Designing a nanobody against a DUF4412 domain-containing protein

The target is a DUF4412 domain-containing protein from Marinifilaceae, possibly a single domain of it: MKQGLSIILILLLVTGCKLKSETDNKINEGIITYDVSYFTSEKDNPIIALLPNKVELRFKDNNICLISEGYLGFFSTKFISRYENKSSNILLKVLSNKLNYEFPKDEVAFVYSQLPPTKIEYQDSTKHIAGYECKQATIYLDDQSKTKVDVFYTIDIGLKDPNRNTPLYGIPGVLMEFETTMNQVKTKFTAQSVNLISVSEEDFNIPEEYVLSDLKTLKKYIVDFN

The starting nanobody, numbered sequentially along its chain like the target, is: QVQLQESGGGLVQAGGSLRLSCAASGRTFSDYTMGWFRQAPGKEREFVAAIVYGGVATYDADSVKGRFAISRDNAKNTVYLQMNSLKPEDTAVYYCAAQEGVRDPLSPDSYDYWGQGTQVTVSS

Predicted starting complex, target first:
Amino acid sequence: MKQGLSIILILLLVTGCKLKSETDNKINEGIITYDVSYFTSEKDNPIIALLPNKVELRFKDNNICLISEGYLGFFSTKFISRYENKSSNILLKVLSNKLNYEFPKDEVAFVYSQLPPTKIEYQDSTKHIAGYECKQATIYLDDQSKTKVDVFYTIDIGLKDPNRNTPLYGIPGVLMEFETTMNQVKTKFTAQSVNLISVSEEDFNIPEEYVLSDLKTLKKYIVDFN
Amino acid sequence: QVQLQESGGGLVQAGGSLRLSCAASGRTFSDYTMGWFRQAPGKEREFVAAIVYGGVATYDADSVKGRFAISRDNAKNTVYLQMNSLKPEDTAVYYCAAQEGVRDPLSPDSYDYWGQGTQVTVSS
Repeated sequence: MKQGLSIILILLLVTGCKLKSETDNKINEGIITYDVSYFTSEKDNPIIALLPNKVELRFKDNNICLISEGYLGFFSTKFISRYENKSSNILLKVLSNKLNYEFPKDEVAFVYSQLPPTKIEYQDSTKHIAGYECKQATIYLDDQSKTKVDVFYTIDIGLKDPNRNTPLYGIPGVLMEFETTMNQVKTKFTAQSVNLISVSEEDFNIPEEYVLSDLKTLKKYIVDFN
Repeated sequence: QVQLQESGGGLVQAGGSLRLSCAASGRTFSDYTMGWFRQAPGKEREFVAAIVYGGVATYDADSVKGRFAISRDNAKNTVYLQMNSLKPEDTAVYYCAAQEGVRDPLSPDSYDYWGQGTQVTVSS
């Protein structure tokens, strides 16, 4: 009687664990690599040669780390956004200077030169990008012309609020092809690969050598394009 | 831990207007994307409109474009649906819904909190 009861209990526990493990697996970490291109050529503005042509988005448990480097690593920017506490930071390295700016909650990152759109329209068409089916959205920019721009995003990478702290925060999936204006340079991002590999928790931590700074100080190191 | 309560439904003649309200209680309202859905008898719940947290960007279903407008007042923890030029096919129970942040605001499955609904009936 007691031995039969114990066997039944053990079997129920094992079965429950297996079913939970198999059904609860989901994409929760990985690296997206973007190609970056600029609408202004190096011939018209030589500083374009120093700007990054690739950007990495690393994600884990809805945390996001966006990494870009230029000119042999003398310029680097790392955007960190932790989902649970809604905290966000920009880490800027310019030569030997390493600065950390903490964003107020819900603030769009200052590197963006465009306002969030006033309206978003879902489109029926789809496109495959980097092995993912992507949906199309049309955004209406907050300008006098109500300029329309198309973006492509996937819901198959299950990040919550994936575009937070960007002008495109209203897009309900991971952006795979989009345009934005950063430091007044019109820029296009296209996902080249999604690699579903382990991501270190350290990618979402602020290294000790990055000094907490205010926005005014950080902006002294940002190159203006005119 | 967010509770939603709709109000403002009723009977209205075709061509008329109605304004729905949804009062939210609980956690920080400004962190939520708010949506309106509707369900007619025998049909699946269908998307009507959504307004993203922060209050700037909106989504509208094609069937209501130009007639319905979603808005929010974060100080009053309230989202509104202004419905103009109402048609008999707009007759349904209208539901308010909330999701933290934004994830597929057109899909009912992405919303974690729902109100009880308010009936809107549009007569010929």

All structures and binding outcomes here come from computation, and none has been measured.

The first variant makes the substitutions G54R+T58P+V102Y in the starting nanobody, and predicted affinity falls steeply. Originally, binder G54 in CDR2 grazes target Y169, and binder T58 forms a main-chain hydrogen bond with target I120. In CDR3, V102 bonds to the backbone of target D161 and rests on target G170 and P172. The variant cannot be placed reliably on the target. Proline lacks the amide hydrogen used in strand pairing, which makes T58P a suspect, but any of the substitutions could be responsible. The start remains the template, meaning the best design so far, on which the next variant is built.

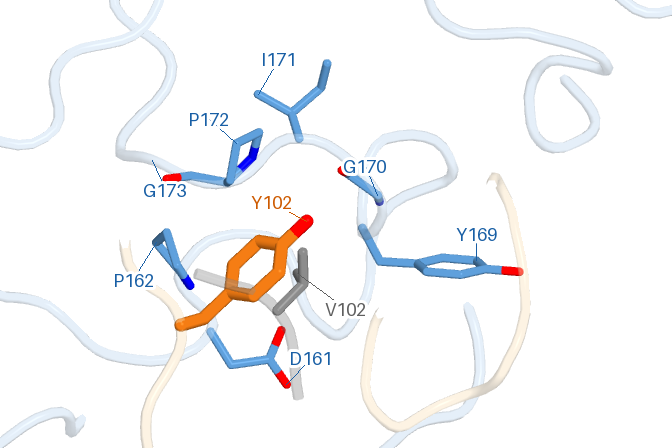
V102Y near target D161, G170 and P172, with the old side chain gray, the new one orange and target residues blue. In every panel, a dashed line is a polar contact in that particular model; a bond that most other predictions lack is treated as absent in the text.

D31E+D104E is predicted to boost binding greatly. Binder D31 in CDR1 forms a salt bridge with target K105 but also lies near the like charge of target D106; E31 gives up both and only brushes target K86. In CDR3, D104 hardly reaches target I155 and P172, whereas E104, longer by one methylene, forms a salt bridge with target K135. Binder V56 and T58 also gain main-chain hydrogen bonds with target T118, and the V56 backbone bonds to target Y169. Less repulsion, a new ion pair and better backbone pairing may all contribute. Both substitutions enter the template.

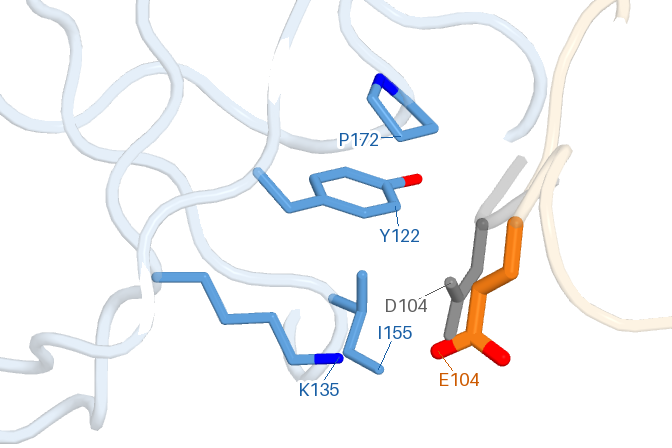
D104E with target Y122, K135, I155 and P172.

With G55L, the nanobody is far less likely to bind, by the model. Binder G55 in CDR2 has only glancing contact with target Y169, and the leucine variant has no dependable bound structure. Glycine may be needed here for its small size, or for backbone angles that other residues adopt poorly. The template keeps it.

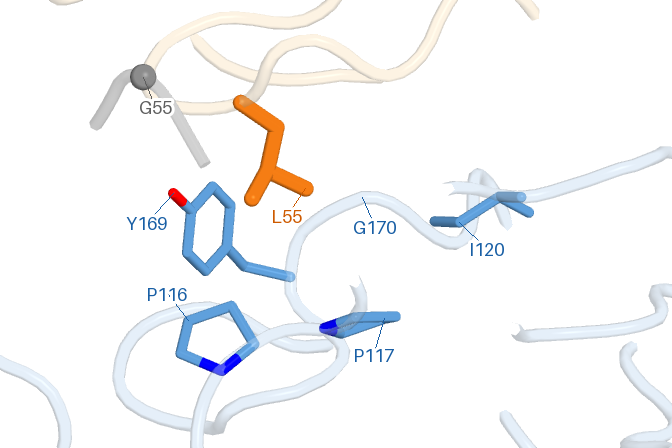
G55L with target P116, P117, I120, Y169 and G170.

G55I+V102Y is predicted to diminish binding severely and is set aside. In the template, binder G55 skims target Y169 and binder V102 lies against target G170 and P172; the variant's contacts are too uncertain to read. Both positions gain bulk, so crowding is plausible, though the leucine result suggests that losing G55 could be enough.

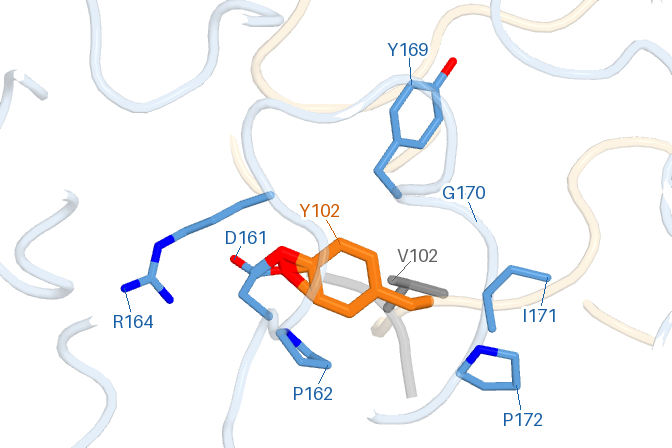
V102Y among target D161, R164, Y169, G170 and P172.

For G54D, predicted affinity falls sharply, and the template stays. Binder G54 lightly touches target V108 and Y169, and no convincing complex emerges with aspartate. The nearby target loop carries D106 and E107, so an added negative charge may be repelled.

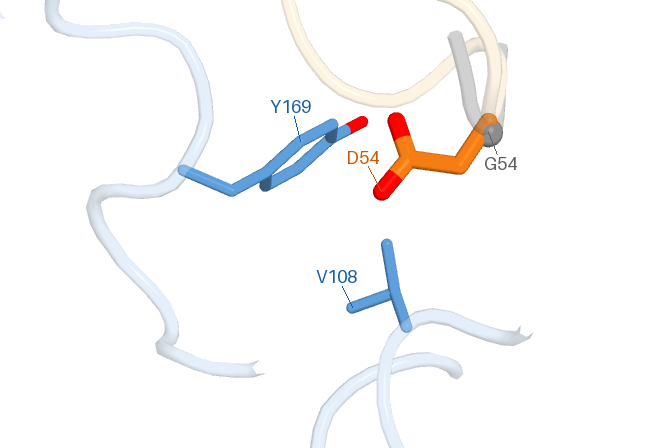
G54D laid onto the template's pose, beside target V108 and Y169.

G54W+G55N+A57V makes binding much less likely, by the model, and is not kept. The two binder glycines sit at the edge of target Y169, to which the backbone of binder A57 makes a hydrogen bond. With all three enlarged, the nanobody has no trustworthy placement. The result fits a need for glycine at 55, but the individual effects cannot be separated.

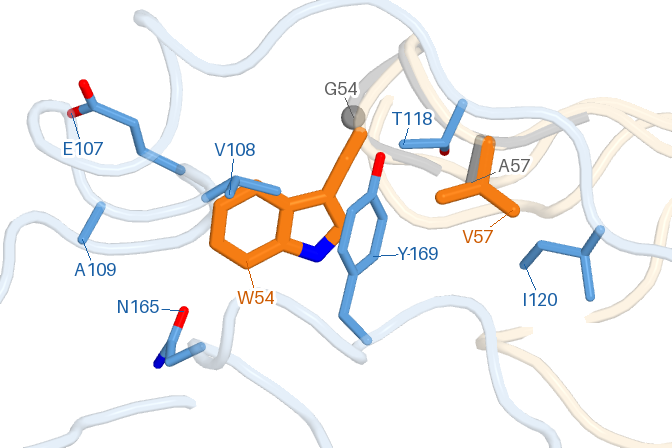
G54W and A57V laid onto the template's pose, near target E107, V108, T118, I120 and Y169.

T58A+Y59G leaves predicted affinity about level. Binder T58 pairs its backbone with target T118 and I120 and offers its hydroxyl to the T118 backbone. Binder Y59 lies on target I120 and Y122 and hydrogen-bonds to the backbone of target G170. In the variant, A58 meets target Y122 and G59 takes over the pairing with target I120.

The surrounding contacts rearrange too. A backbone bond to target Y169 passes from binder Y53 to G54, binder V56 trades its bond with target T118 for contact with K119 and I120, and binder D60 loses a salt bridge with target K119. Gains seem to offset losses, and the template is unchanged.

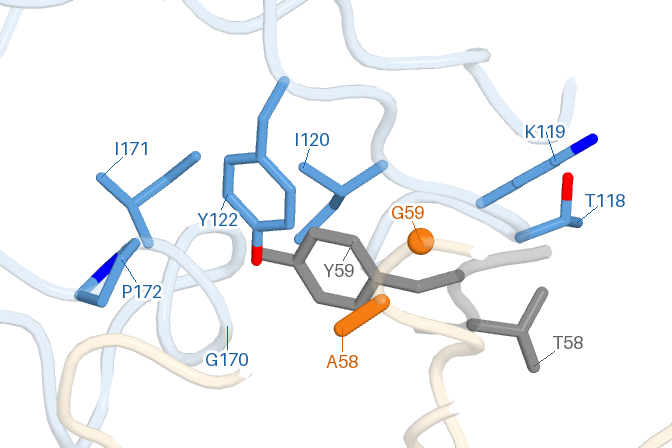
T58A and Y59G with target T118, K119, I120, Y122 and G170.

T58F is predicted to diminish binding greatly, so threonine stays. The hydrogen bonds from binder T58 to target T118 and I120 give way to an unresolved interface. Since alanine is tolerated here, at least alongside Y59G, the likelier problem is a large ring obstructing the approach to the target strand.

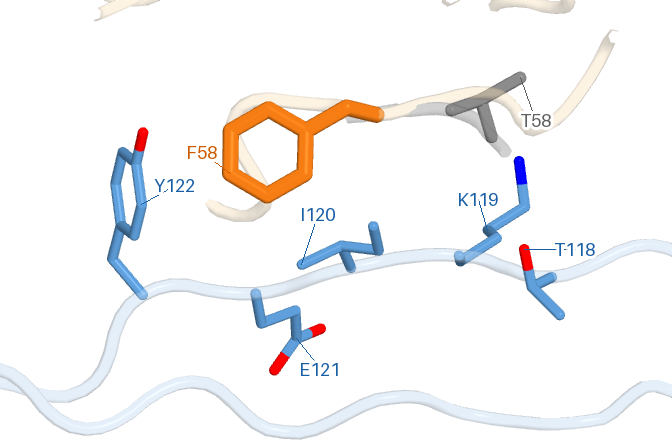
T58F laid onto the template's pose, along target T118 to Y122.

Predicted affinity rises with V56G+V102I+L106A. Binder V56 touches target P117 and makes backbone bonds to target T118 and Y169, while G56 keeps only faint contact with Y169. Its neighbor A57, however, now settles against target P117, T118 and K119. In CDR3, I102 covers target G170 and P172 as valine does, and A106 retains leucine's contact with target Y122 while adding a backbone hydrogen bond to it. Smaller side chains may let the loops sit closer, and isoleucine may fill its site better. No single substitution can be credited, and all three join the template.

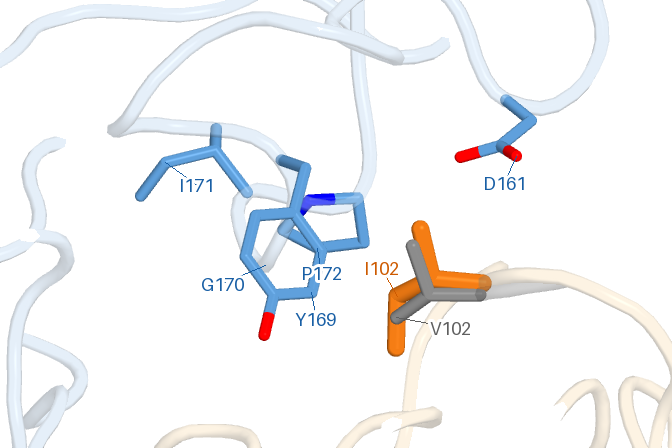
V102I with target D161, Y169, G170, I171 and P172.

G54R on its own is predicted to boost binding and is carried forward. In this template binder G54 has no persistent target contact, whereas arginine reaches target D106. No salt bridge is modelled, but a positive side chain plausibly suits this acidic loop, in keeping with the aspartate result. The same substitution appears in the first variant, where its companions or the different template may have hidden its value.

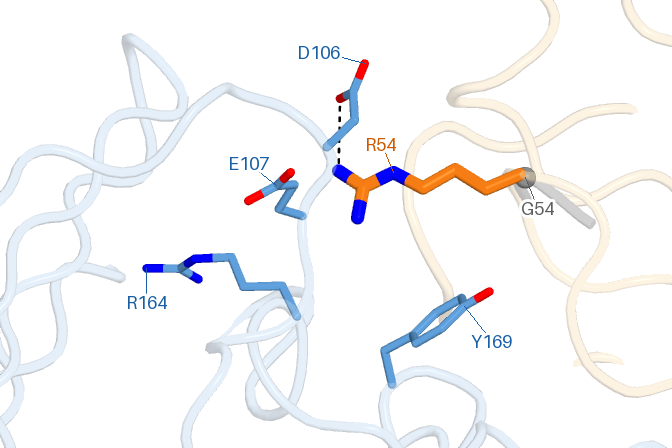
G54R with target D106, E107, R164 and Y169.

With Y59G alone, predicted affinity falls a long way, and tyrosine is retained. The ring's contacts with target I120 and Y122 and its bond to target G170 shrink to a light touch on I120. Binder A57 also loses target P117, binder T58 its pairing with target T118, and binder A106 its bond to target Y122, although binder R54 gains a bond to the backbone of target D106. Unlike in T58A+Y59G, glycine does not pair with target I120, so that compensation may depend on A58 or on the earlier template.

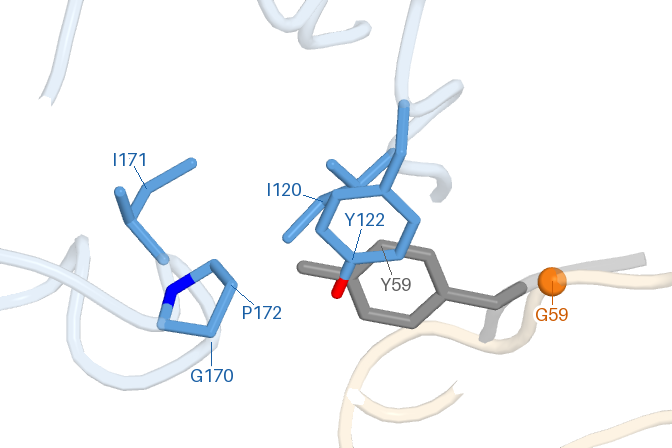
Y59G with target I120, Y122, G170, I171 and P172.

S110A makes no appreciable difference to predicted binding. Neither serine nor alanine at this CDR3 position holds a steady contact with the target, so removing the hydroxyl presumably costs the interface little. The template keeps serine.

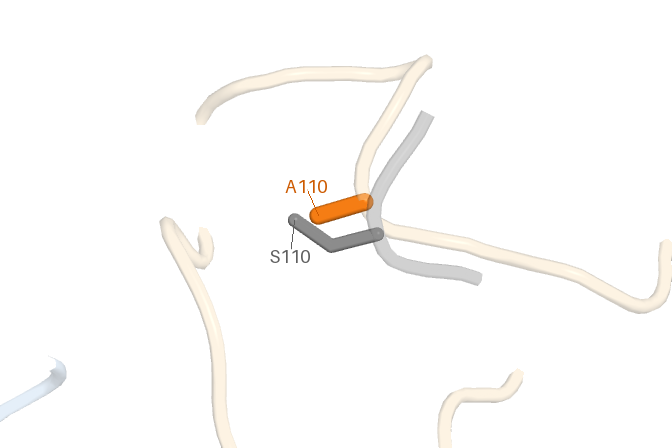
S110A, with no target residue near enough to be drawn.

By the model, Y53I+E104L is far less likely to bind, and it is dropped. Binder Y53 in CDR2 hydrogen-bonds to target D161 and leans on both D161 and Y169, while binder E104 pairs with target K135. Aliphatic side chains can supply neither polar interaction, and the variant finds no credible binding position. Either loss, or both, could account for this.

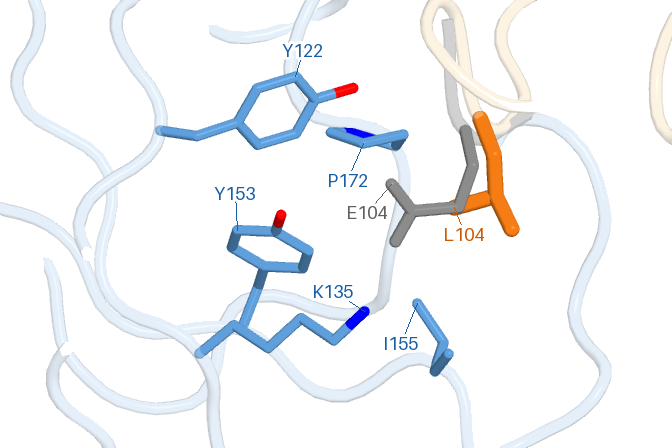
E104L laid onto the template's pose, near target Y122, K135, Y153, I155 and P172.

Y53K is predicted to diminish binding, leaving the template as it is. Lysine stays against target Y169, adds a backbone bond to it and forms a salt bridge with target D106, but loses tyrosine's hold on target D161. Binder R54 and I102 gain hydrogen bonds to target D106 and D161, respectively. These contacts do not readily explain the decline; perhaps a rigid ring spanning D161 and Y169 is worth more than an ion pair made by a flexible chain.

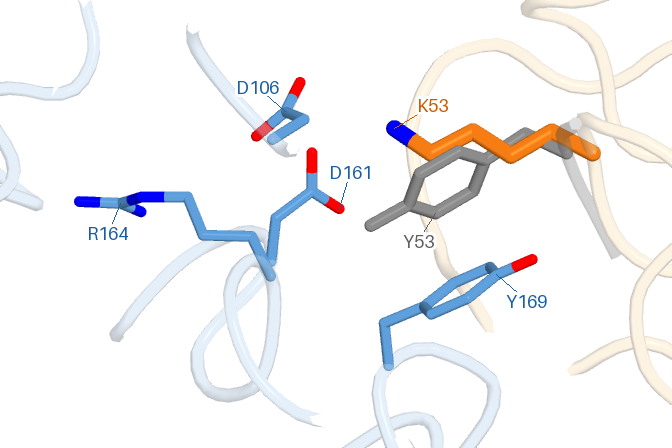
Y53K with target D106, D161, R164 and Y169.

Predicted affinity falls heavily with Y53N+Y59R, which is not adopted. Binder N53 scarcely reaches target Y169, and binder R59 keeps target Y122 but loses I120 and G170. The nanobody shifts: its R54 gains contacts with target D106 and Y169, while its A57 leaves target P117 and its T58 unpairs from target T118 and I120. The two tyrosines may together hold CDR2 in register with the target strand.

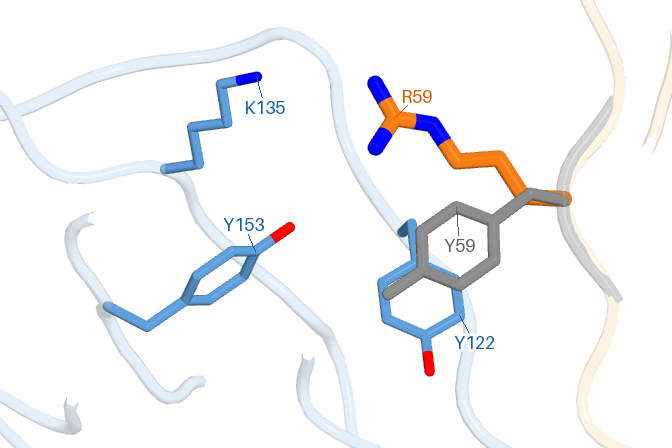
Y59R near target Y122, K135 and Y153, with the template laid onto the variant's pose.

The best design overall carries D31E+G54R+V56G+V102I+D104E+L106A. Its interface is modelled with confidence, and its predicted affinity is far above that of the start. Its sequence is: QVQLQESGGGLVQAGGSLRLSCAASGRTFSEYTMGWFRQAPGKEREFVAAIVYRGGATYDADSVKGRFAISRDNAKNTVYLQMNSLKPEDTAVYYCAAQEGIREPASPDSYDYWGQGTQVTVSS

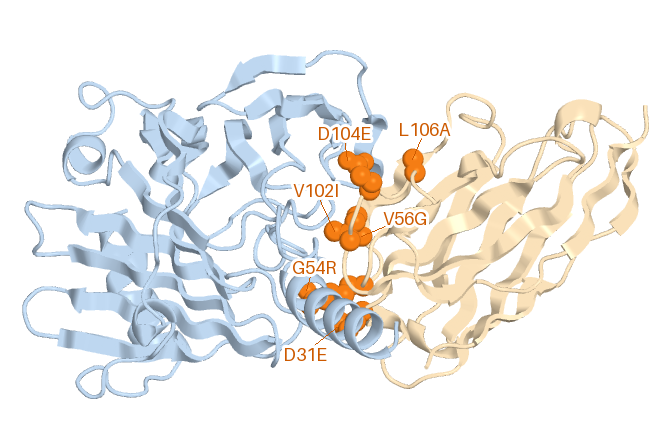
The whole final complex, with the target pale blue, the binder pale orange and side chains that differ from the start as orange spheres.

Against this target, the predictions favor a CDR2 that lies along target P117 to I120, with a small A57 fitting closely and T58 pairing backbone to backbone. They favor tyrosine at binder 53 for target D161 and Y169, tyrosine at binder 59 for target I120, Y122 and G170, and arginine at binder 54 beside target D106. Binder V52, on target Y169 and G170, and framework K65, paired with target E121, also belong to the interface but are untested.

In CDR3, the favored pattern is a branched aliphatic residue at 102 on target G170 and P172, glutamate at 104 reaching target K135, and P105 and a small residue at 106 against target Y122, though the evidence here comes from contacts and combined substitutions. The predictions argue against replacing binder G55, placing an acid at 54 or a large ring at 58, and giving up either interface tyrosine. Proline at 58 and tyrosine at 102 are also doubtful, but appear only alongside other substitutions.